Q: The target is a DUF86 domain-containing protein from Synechococcales.

Target sequence: MQRNSSAYLNDILEAASAIQDATAGIDESTYSATRLIRSSVEREFIIIGEALKVIAQRDPQLFAAIPEGRQIIDFRNLLAHEYLKVSDRVVLGAIQTDLPVLVQLATS

Starting antibody Fv: VH: EVQLVESGGGLVQPGGSLRLSCAASGFYFEYATMHWVRQAPGKGLEWVASIRIATGSTSYADSVKGRFTISADTSKNTAYLQMNSLRAEDTAVYYCARGGDFPYILRYNLEYWGQGTLVTVSS VL: DIQMTQSPSSLSASVGDRVTITCRASQSIEFFLAWYQQKPGKAPKLLIYSTAFLQSGVPSRFSGSRSGTDFTLTISSLQPEDFATYYCQQGYDLPLTFGQGTKVEIK

Predicted structure:
Amino acid sequence: MQRNSSAYLNDILEAASAIQDATAGIDESTYSATRLIRSSVEREFIIIGEALKVIAQRDPQLFAAIPEGRQIIDFRNLLAHEYLKVSDRVVLGAIQTDLPVLVQLATS
Amino acid sequence: EVQLVESGGGLVQPGGSLRLSCAASGFYFEYATMHWVRQAPGKGLEWVASIRIATGSTSYADSVKGRFTISADTSKNTAYLQMNSLRAEDTAVYYCARGGDFPYILRYNLEYWGQGTLVTVSS
Amino acid sequence: DIQMTQSPSSLSASVGDRVTITCRASQSIEFFLAWYQQKPGKAPKLLIYSTAFLQSGVPSRFSGSRSGTDFTLTISSLQPEDFATYYCQQGYDLPLTFGQGTKVEIK
Repeated sequence: MQRNSSAYLNDILEAASAIQDATAGIDESTYSATRLIRSSVEREFIIIGEALKVIAQRDPQLFAAIPEGRQIIDFRNLLAHEYLKVSDRVVLGAIQTDLPVLVQLATS
Repeated sequence: EVQLVESGGGLVQPGGSLRLSCAASGFYFEYATMHWVRQAPGKGLEWVASIRIATGSTSYADSVKGRFTISADTSKNTAYLQMNSLRAEDTAVYYCARGGDFPYILRYNLEYWGQGTLVTVSS
Repeated sequence: DIQMTQSPSSLSASVGDRVTITCRASQSIEFFLAWYQQKPGKAPKLLIYSTAFLQSGVPSRFSGSRSGTDFTLTISSLQPEDFATYYCQQGYDLPLTFGQGTKVEIK
């Protein structure tokens, strides 16, 4: 039996919580200097992107309720590309500004 | 599907006023950032103004500050550009465009554009 | 303000040719560079966002790349429908700024 869409939403919320916990109160210089935090954050964003991709494929009505869901999937693609290297400033900004919006949408 | 339809363009004399409308559908308007971009005849693209719908935060190009006002009405899914004290150099096709809500993931990509509405400022 | 310097201003090429258009930012814009195609009398159409990713429905002959603050749009095999003007745009900071455009003419 396939996992339902709410299980993928929970994966997104758990990954988002892990990112927020790992980066609570840190500045860019600390983020840049701390490889384990950077690697963990990048992996959790990949989990978020994969969950959104599955939702987009299997539950288009739910995916439509997550505005900009395609753009989150695209950010995961950026993190996977070696030659485009996403700067630590952009990743931390996404955590601090964009991730809370995604969490709010996913709990609705 | 996403649709943006501009209206309100026309011929106006220097010093006059005009209000452009951008009717939007196919997305959650409240989460969008809406932009106006203009193109003078035979020229390139120039950003004019932006509004982040959720916060009401606005930004303007220096060339239009104090003369133009961007606004939105979420009950009508419509963005507006109020243009006052118009000058000949404001003559252009005015496009509305939608950007994303995630300023760090995508910043200001202009994914969807309307068809444009022509504003002509001449005596 | 971030200045975008686009070159060439125009070019002529034959169907099947490889076409390269460049755009240089006056300061770092990270990966926040978009390419648009505009045909006469039409609104611009997003081709590439975030330097290298194709917008949905854009043919794979279009590609984008970056080296520092220099960005490149490549059309690997020019087609008759690619006659248009192309613009780069930095989406990093306000005011948004565009390159001056490159008109591509088919011989």

A: All structures and outcomes here are computed predictions, not measurements.

Q: Numbering sequentially along each chain, with H: for heavy, L: for light and no prefix for the target, does H:L106G leave binding intact?

A: Yes, and predicted binding improves greatly. The starting antibody cannot be placed reliably on the target, whereas this mutant docks, its CDR-H3 glycine just grazing E68 and Q71. Perhaps the leucine gets in the way, or glycine lets the loop bend into place. This becomes the baseline.

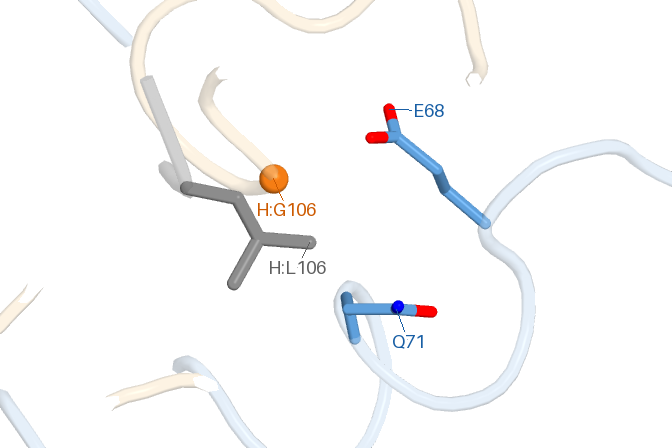
H:L106G beside E68 and Q71, with the old side chain gray, the new residue orange and the target's residues blue. Here and below, any dashes link polar atoms that lie close in one sampled model; the discussion ignores those that don't recur across predictions.

Q: Will the target be bound less tightly after H:Y28G with H:F102Y?

A: Yes, less tightly, in the model. In CDR-H1, glycine gives up the tyrosine's packing and backbone hydrogen bond with A65. In CDR-H3, H:Y102 hydrogen-bonds to the P67 backbone but loses L105 and the bond to E68. Either mutation could be responsible, and neither is kept.

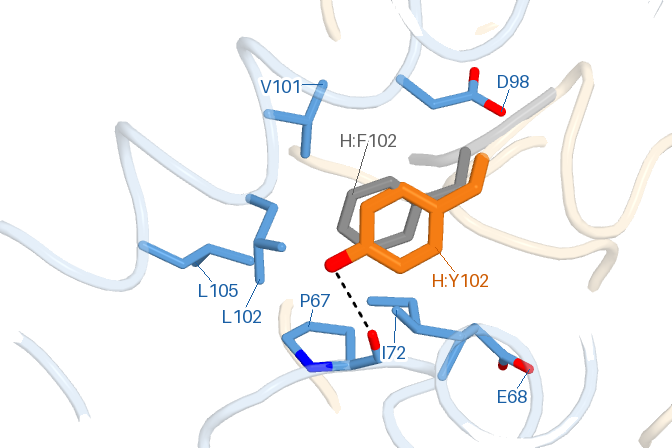
H:F102Y among P67, E68, I72, V101, L102 and L105.

Q: Say what L:F31V does to the interaction.

A: It is predicted to tighten it. This CDR-L1 position moves from V86 to L78 and L84, while neighboring L:F32 takes over V86. The smaller side chain seems to let both fit this hydrophobic patch. L:F31V joins the baseline.

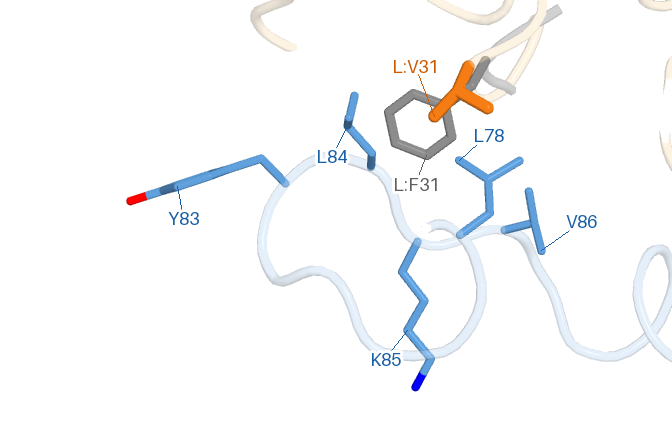
L:F31V with L78, L84 and V86.

Q: Would the antibody bind better or worse after H:D101R?

A: Worse, by the prediction. The CDR-H3 aspartate only skims E68 and V101. Arginine lies against P67, V101 and L105, and its backbone bonds to E68, but CDR-H1 loses contacts with A65 and P67. The long side chain may crowd that loop aside.

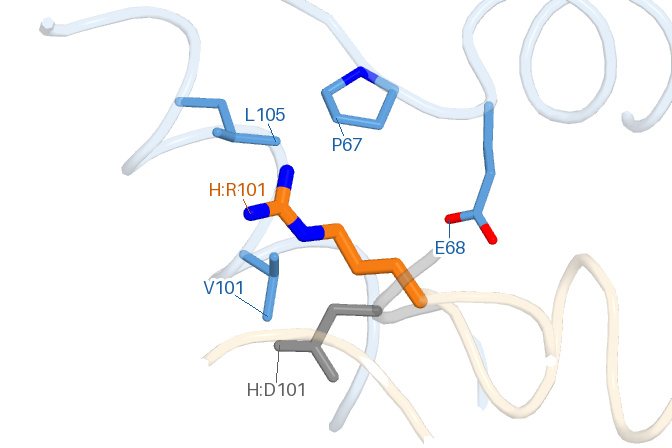
H:D101R with P67, E68, V101 and L105.

Q: Rate H:Y104F: helps, hurts, or neutral?

A: It hurts predicted binding badly. The CDR-H3 tyrosine rests along V90, G93, A94, T97 and D98, bonding to D98 through its backbone. Phenylalanine loses that bond and shifts toward I72, F75 and L99, while H:F102 loses its bond to E68. Without the hydroxyl, the ring may prefer a greasier site and pull the loop with it.

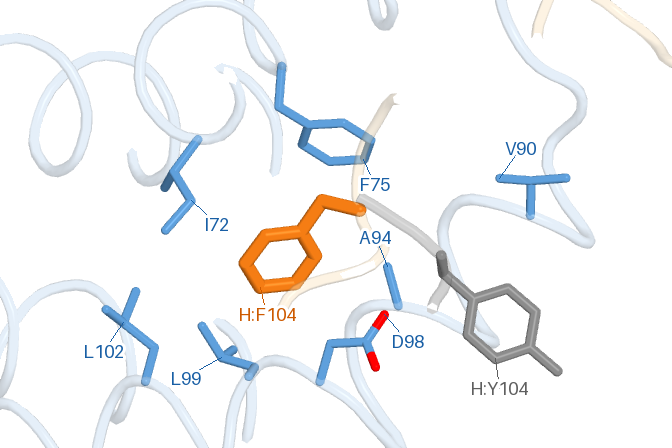
H:Y104F with I72, F75, A94, D98 and L99.

Q: Does H:Y28R with L:Y49N leave binding intact?

A: No, computed binding is severely impaired. H:R28 loses the backbone bond with A65. The framework residue L:Y49 covers R70, Q71 and D74 and hydrogen-bonds to D74, which the shorter asparagine scarcely reaches. The two effects cannot be separated here.

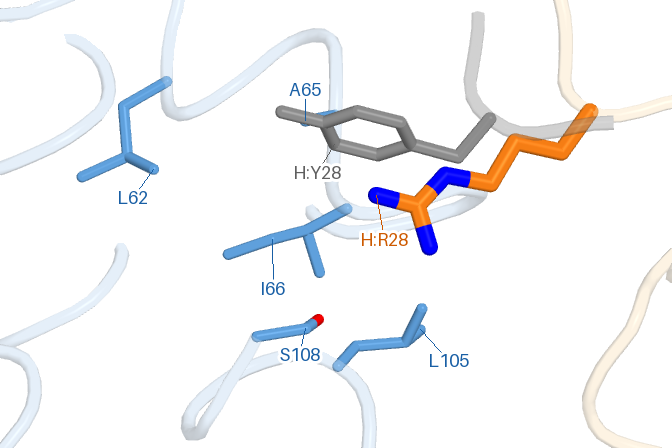
H:Y28R near A65, L105 and S108.

Q: Will the target be held less tightly after H:G100H with H:Y104W?

A: Yes, far less tightly in the prediction, which finds no reliable binding arrangement. In the baseline, the H:G100 backbone bonds to E68 and H:Y104 lies along a helix. Both mutations add bulk to CDR-H3, and either might prevent it from fitting.

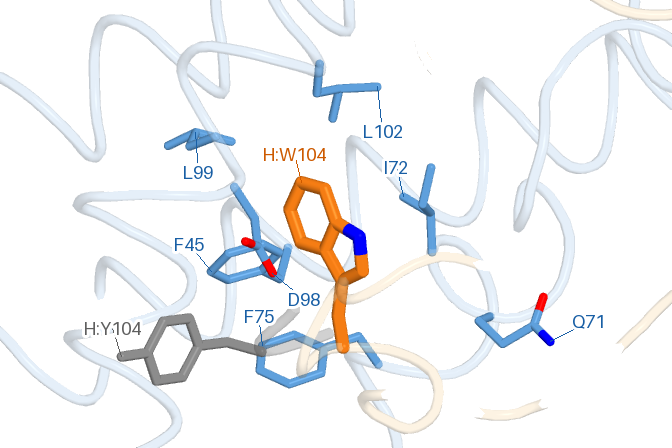
H:Y104W laid onto the baseline's pose, with F45, I72, F75, D98 and L99.

Q: What does L:Y49Q do to the interaction?

A: It loosens the modelled interaction greatly. Glutamine keeps Q71 but loses R70 and D74, hydrogen bond included, and heavy-chain contacts with P67 and E68 also slip. A flexible polar side chain apparently cannot replace a hydroxyl held out on a broad ring.

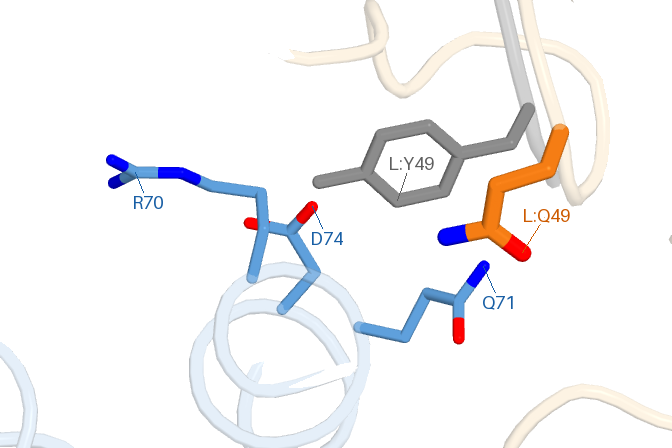
L:Y49Q with R70, Q71 and D74.

Q: Is binding better or worse after H:Y31W with L:Y49T?

A: Much worse, as computed. In CDR-H1, tryptophan retains Q104 and L105 but lets go of P67 and V101. L:T49 merely brushes Q71, with no bond to D74. Given L:Y49Q, losing the light-chain tyrosine could be enough, though tryptophan may contribute.

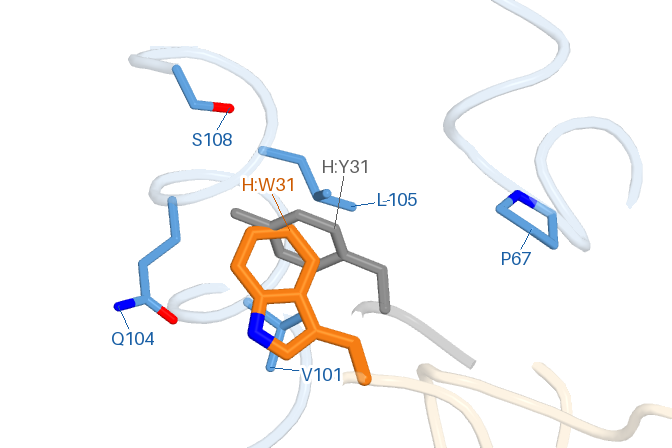
H:Y31W with P67, V101, Q104 and L105.

Q: Does H:G26T with L:Y49L help, hurt, or do neither?

A: It is expected to hurt heavily, and the model settles on no dependable complex. H:G26 sits at the fringe, by A64 and A65, while leucine cannot supply the hydrogen bond from L:Y49 to D74. That makes L:Y49L the likelier cause, without clearing H:G26T.

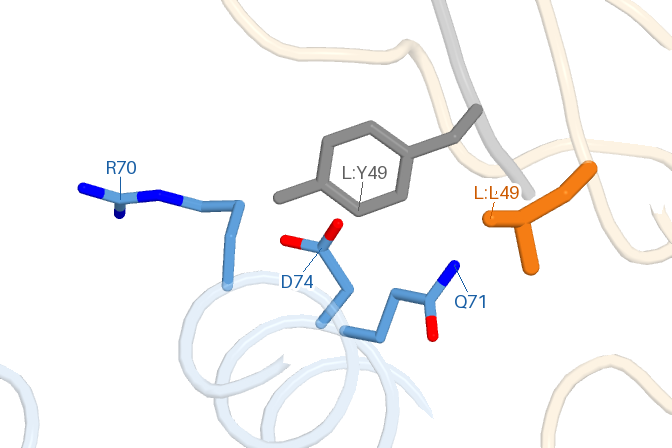
L:Y49L with R70, Q71 and D74.

Q: Does L:G91S leave binding intact?

A: Yes, predicted binding is essentially untouched. Neither residue makes lasting contact with the target from this CDR-L3 position. The baseline keeps its glycine.

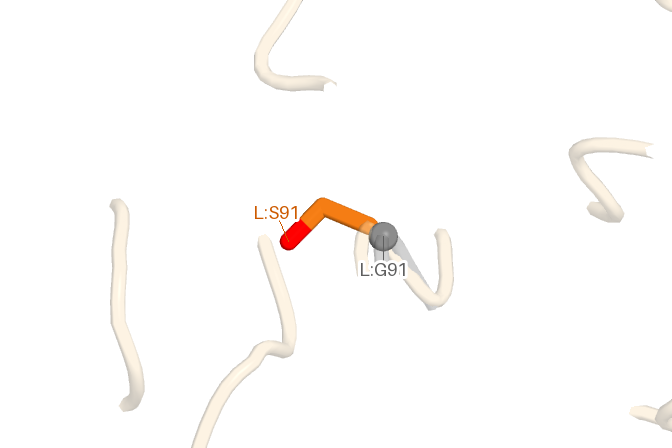
L:G91S, with no target residue near enough to draw.

Q: Will the target be bound less tightly after H:Y31I with H:D101T?

A: No, more tightly, the model suggests. Isoleucine drops Q104 but holds P67, V101 and L105. Threonine meets P67 and hydrogen-bonds to E68 through both backbone and side chain. H:R98 gains a salt bridge to E68 and H:N109 a bond to Q71, although H:F102 loses its E68 bond. Removing a negative charge beside E68 without arginine's bulk plausibly helps, but neither mutation is tested alone. Both enter the baseline.

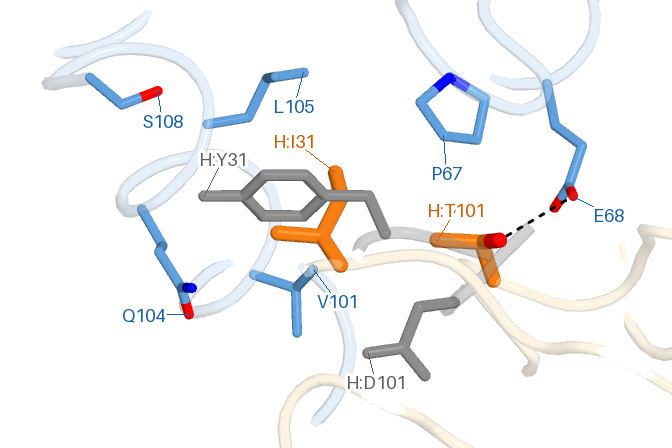
H:Y31I and H:D101T with P67, E68, V101, Q104 and L105.

Q: Say what H:G100S with L:L96A does to the interaction.

A: It loosens the predicted interaction. Serine replaces glycine's backbone bond to E68 with side-chain bonds to E68 and Q71, but H:F27 and H:Y28 come away from A65. In CDR-L3, neither L:L96 nor its replacement steadily touches the target, so any effect there is presumably indirect. New hydrogen bonds may not repay losses elsewhere.

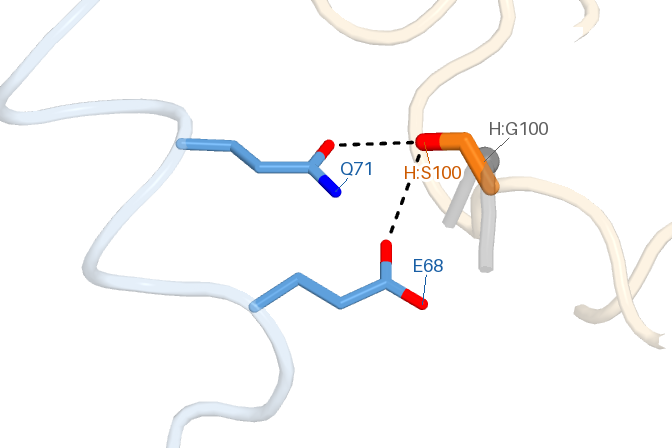
H:G100S with E68 and Q71.

Q: Would the antibody bind better or worse after H:Y28K?

A: Neither; binding is expected to be similar. Lysine keeps L105, loses L62 and A65, and gains a hydrogen bond to S108, while the H:R98 salt bridge disappears. The contacts do not make clear why this comes out even. The baseline keeps tyrosine.

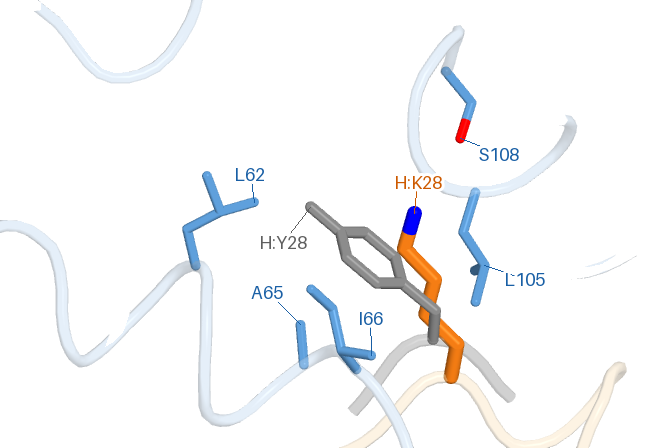
H:Y28K with L62, A65, L105 and S108.

Q: How does H:Y104S rate: helpful, harmful, or neutral?

A: Very harmful, in the model. Serine preserves the backbone bond to D98 and contact with G93 and A94, but loses V90 and T97. A new salt bridge from L:E30 to R89 does not compensate. Taken with H:Y104F, this suggests that both ring and hydroxyl matter.

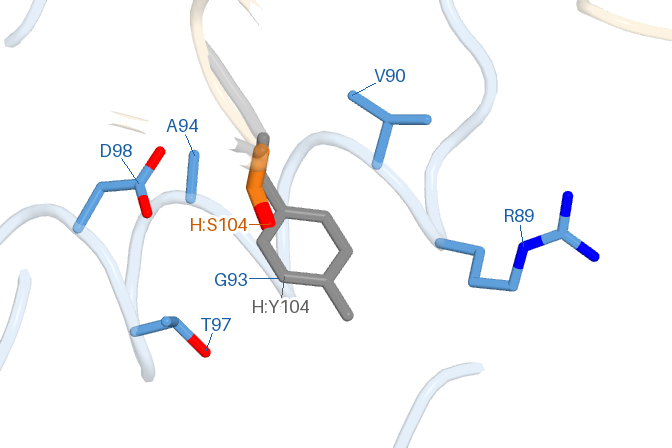
H:Y104S with V90, G93, A94, T97 and D98.

Q: Does L:Y49I leave binding intact?

A: No, it impairs predicted binding. Isoleucine still touches Q71 but cannot hydrogen-bond to D74, and in CDR-L2, L:T51 loses L84 and L:F53 loses D74. Hydrophobic bulk alone seems insufficient, and tyrosine stays.

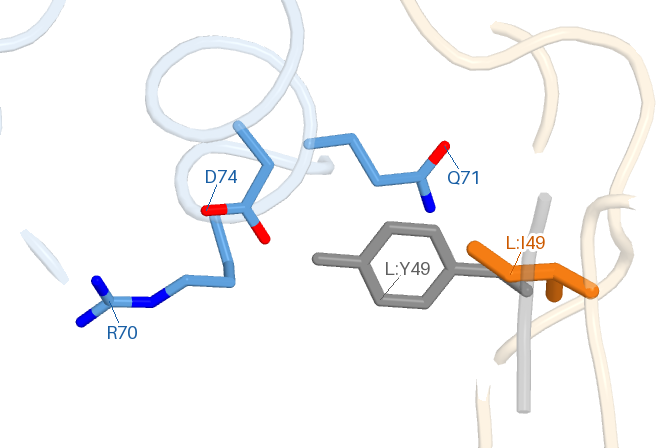
L:Y49I with R70, Q71 and D74.

Q: Which design comes out best overall?

A: The one carrying H:Y31I, H:D101T, H:L106G and L:F31V, predicted to bind far better than the start, with a confidently modelled interface.

Its sequence: VH: EVQLVESGGGLVQPGGSLRLSCAASGFYFEIATMHWVRQAPGKGLEWVASIRIATGSTSYADSVKGRFTISADTSKNTAYLQMNSLRAEDTAVYYCARGGTFPYIGRYNLEYWGQGTLVTVSS VL: DIQMTQSPSSLSASVGDRVTITCRASQSIEVFLAWYQQKPGKAPKLLIYSTAFLQSGVPSRFSGSRSGTDFTLTISSLQPEDFATYYCQQGYDLPLTFGQGTKVEIK

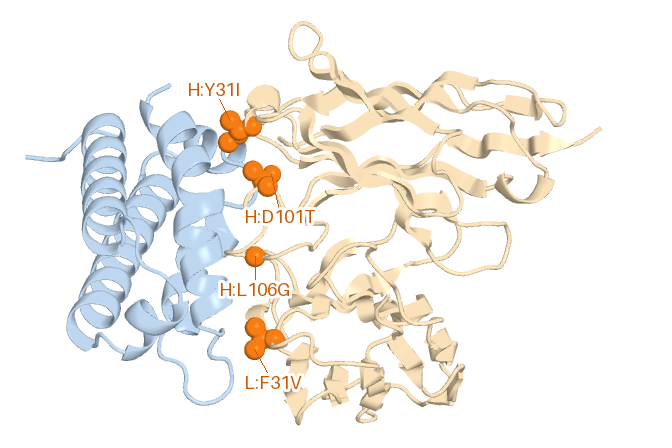
The whole complex, with the target pale blue, the antibody pale orange and side chains that differ from the start as orange spheres.

Q: What does this target want from a binder?

A: The predictions favor a CDR-H3 that surrounds E68 with backbone hydrogen bonds from H:G99, H:G100 and H:T101, a small hydroxyl side chain at H:T101 and a positive charge at H:R98. Hydrophobic H:F102 and H:I105 cover I72, F75, V101 and L102, while the H:Y104 and H:I105 backbones bond to D98. Glycine at H:106 appears to let this loop settle. On the flanks, compact hydrophobic residues fit: H:I31 against P67, V101 and L105, and L:V31 against L84.

They also favor keeping tyrosine at H:104, along the helix from V90 to D98, and at L:49, bonded to D74, since every mutant replacing either fares worse. H:28 tolerates lysine and L:91 serine, with no gain. They disfavor leucine at H:106, arginine at H:101, enlarging H:100 and H:104 together, and new local contacts that come at the expense of a neighboring loop's hold.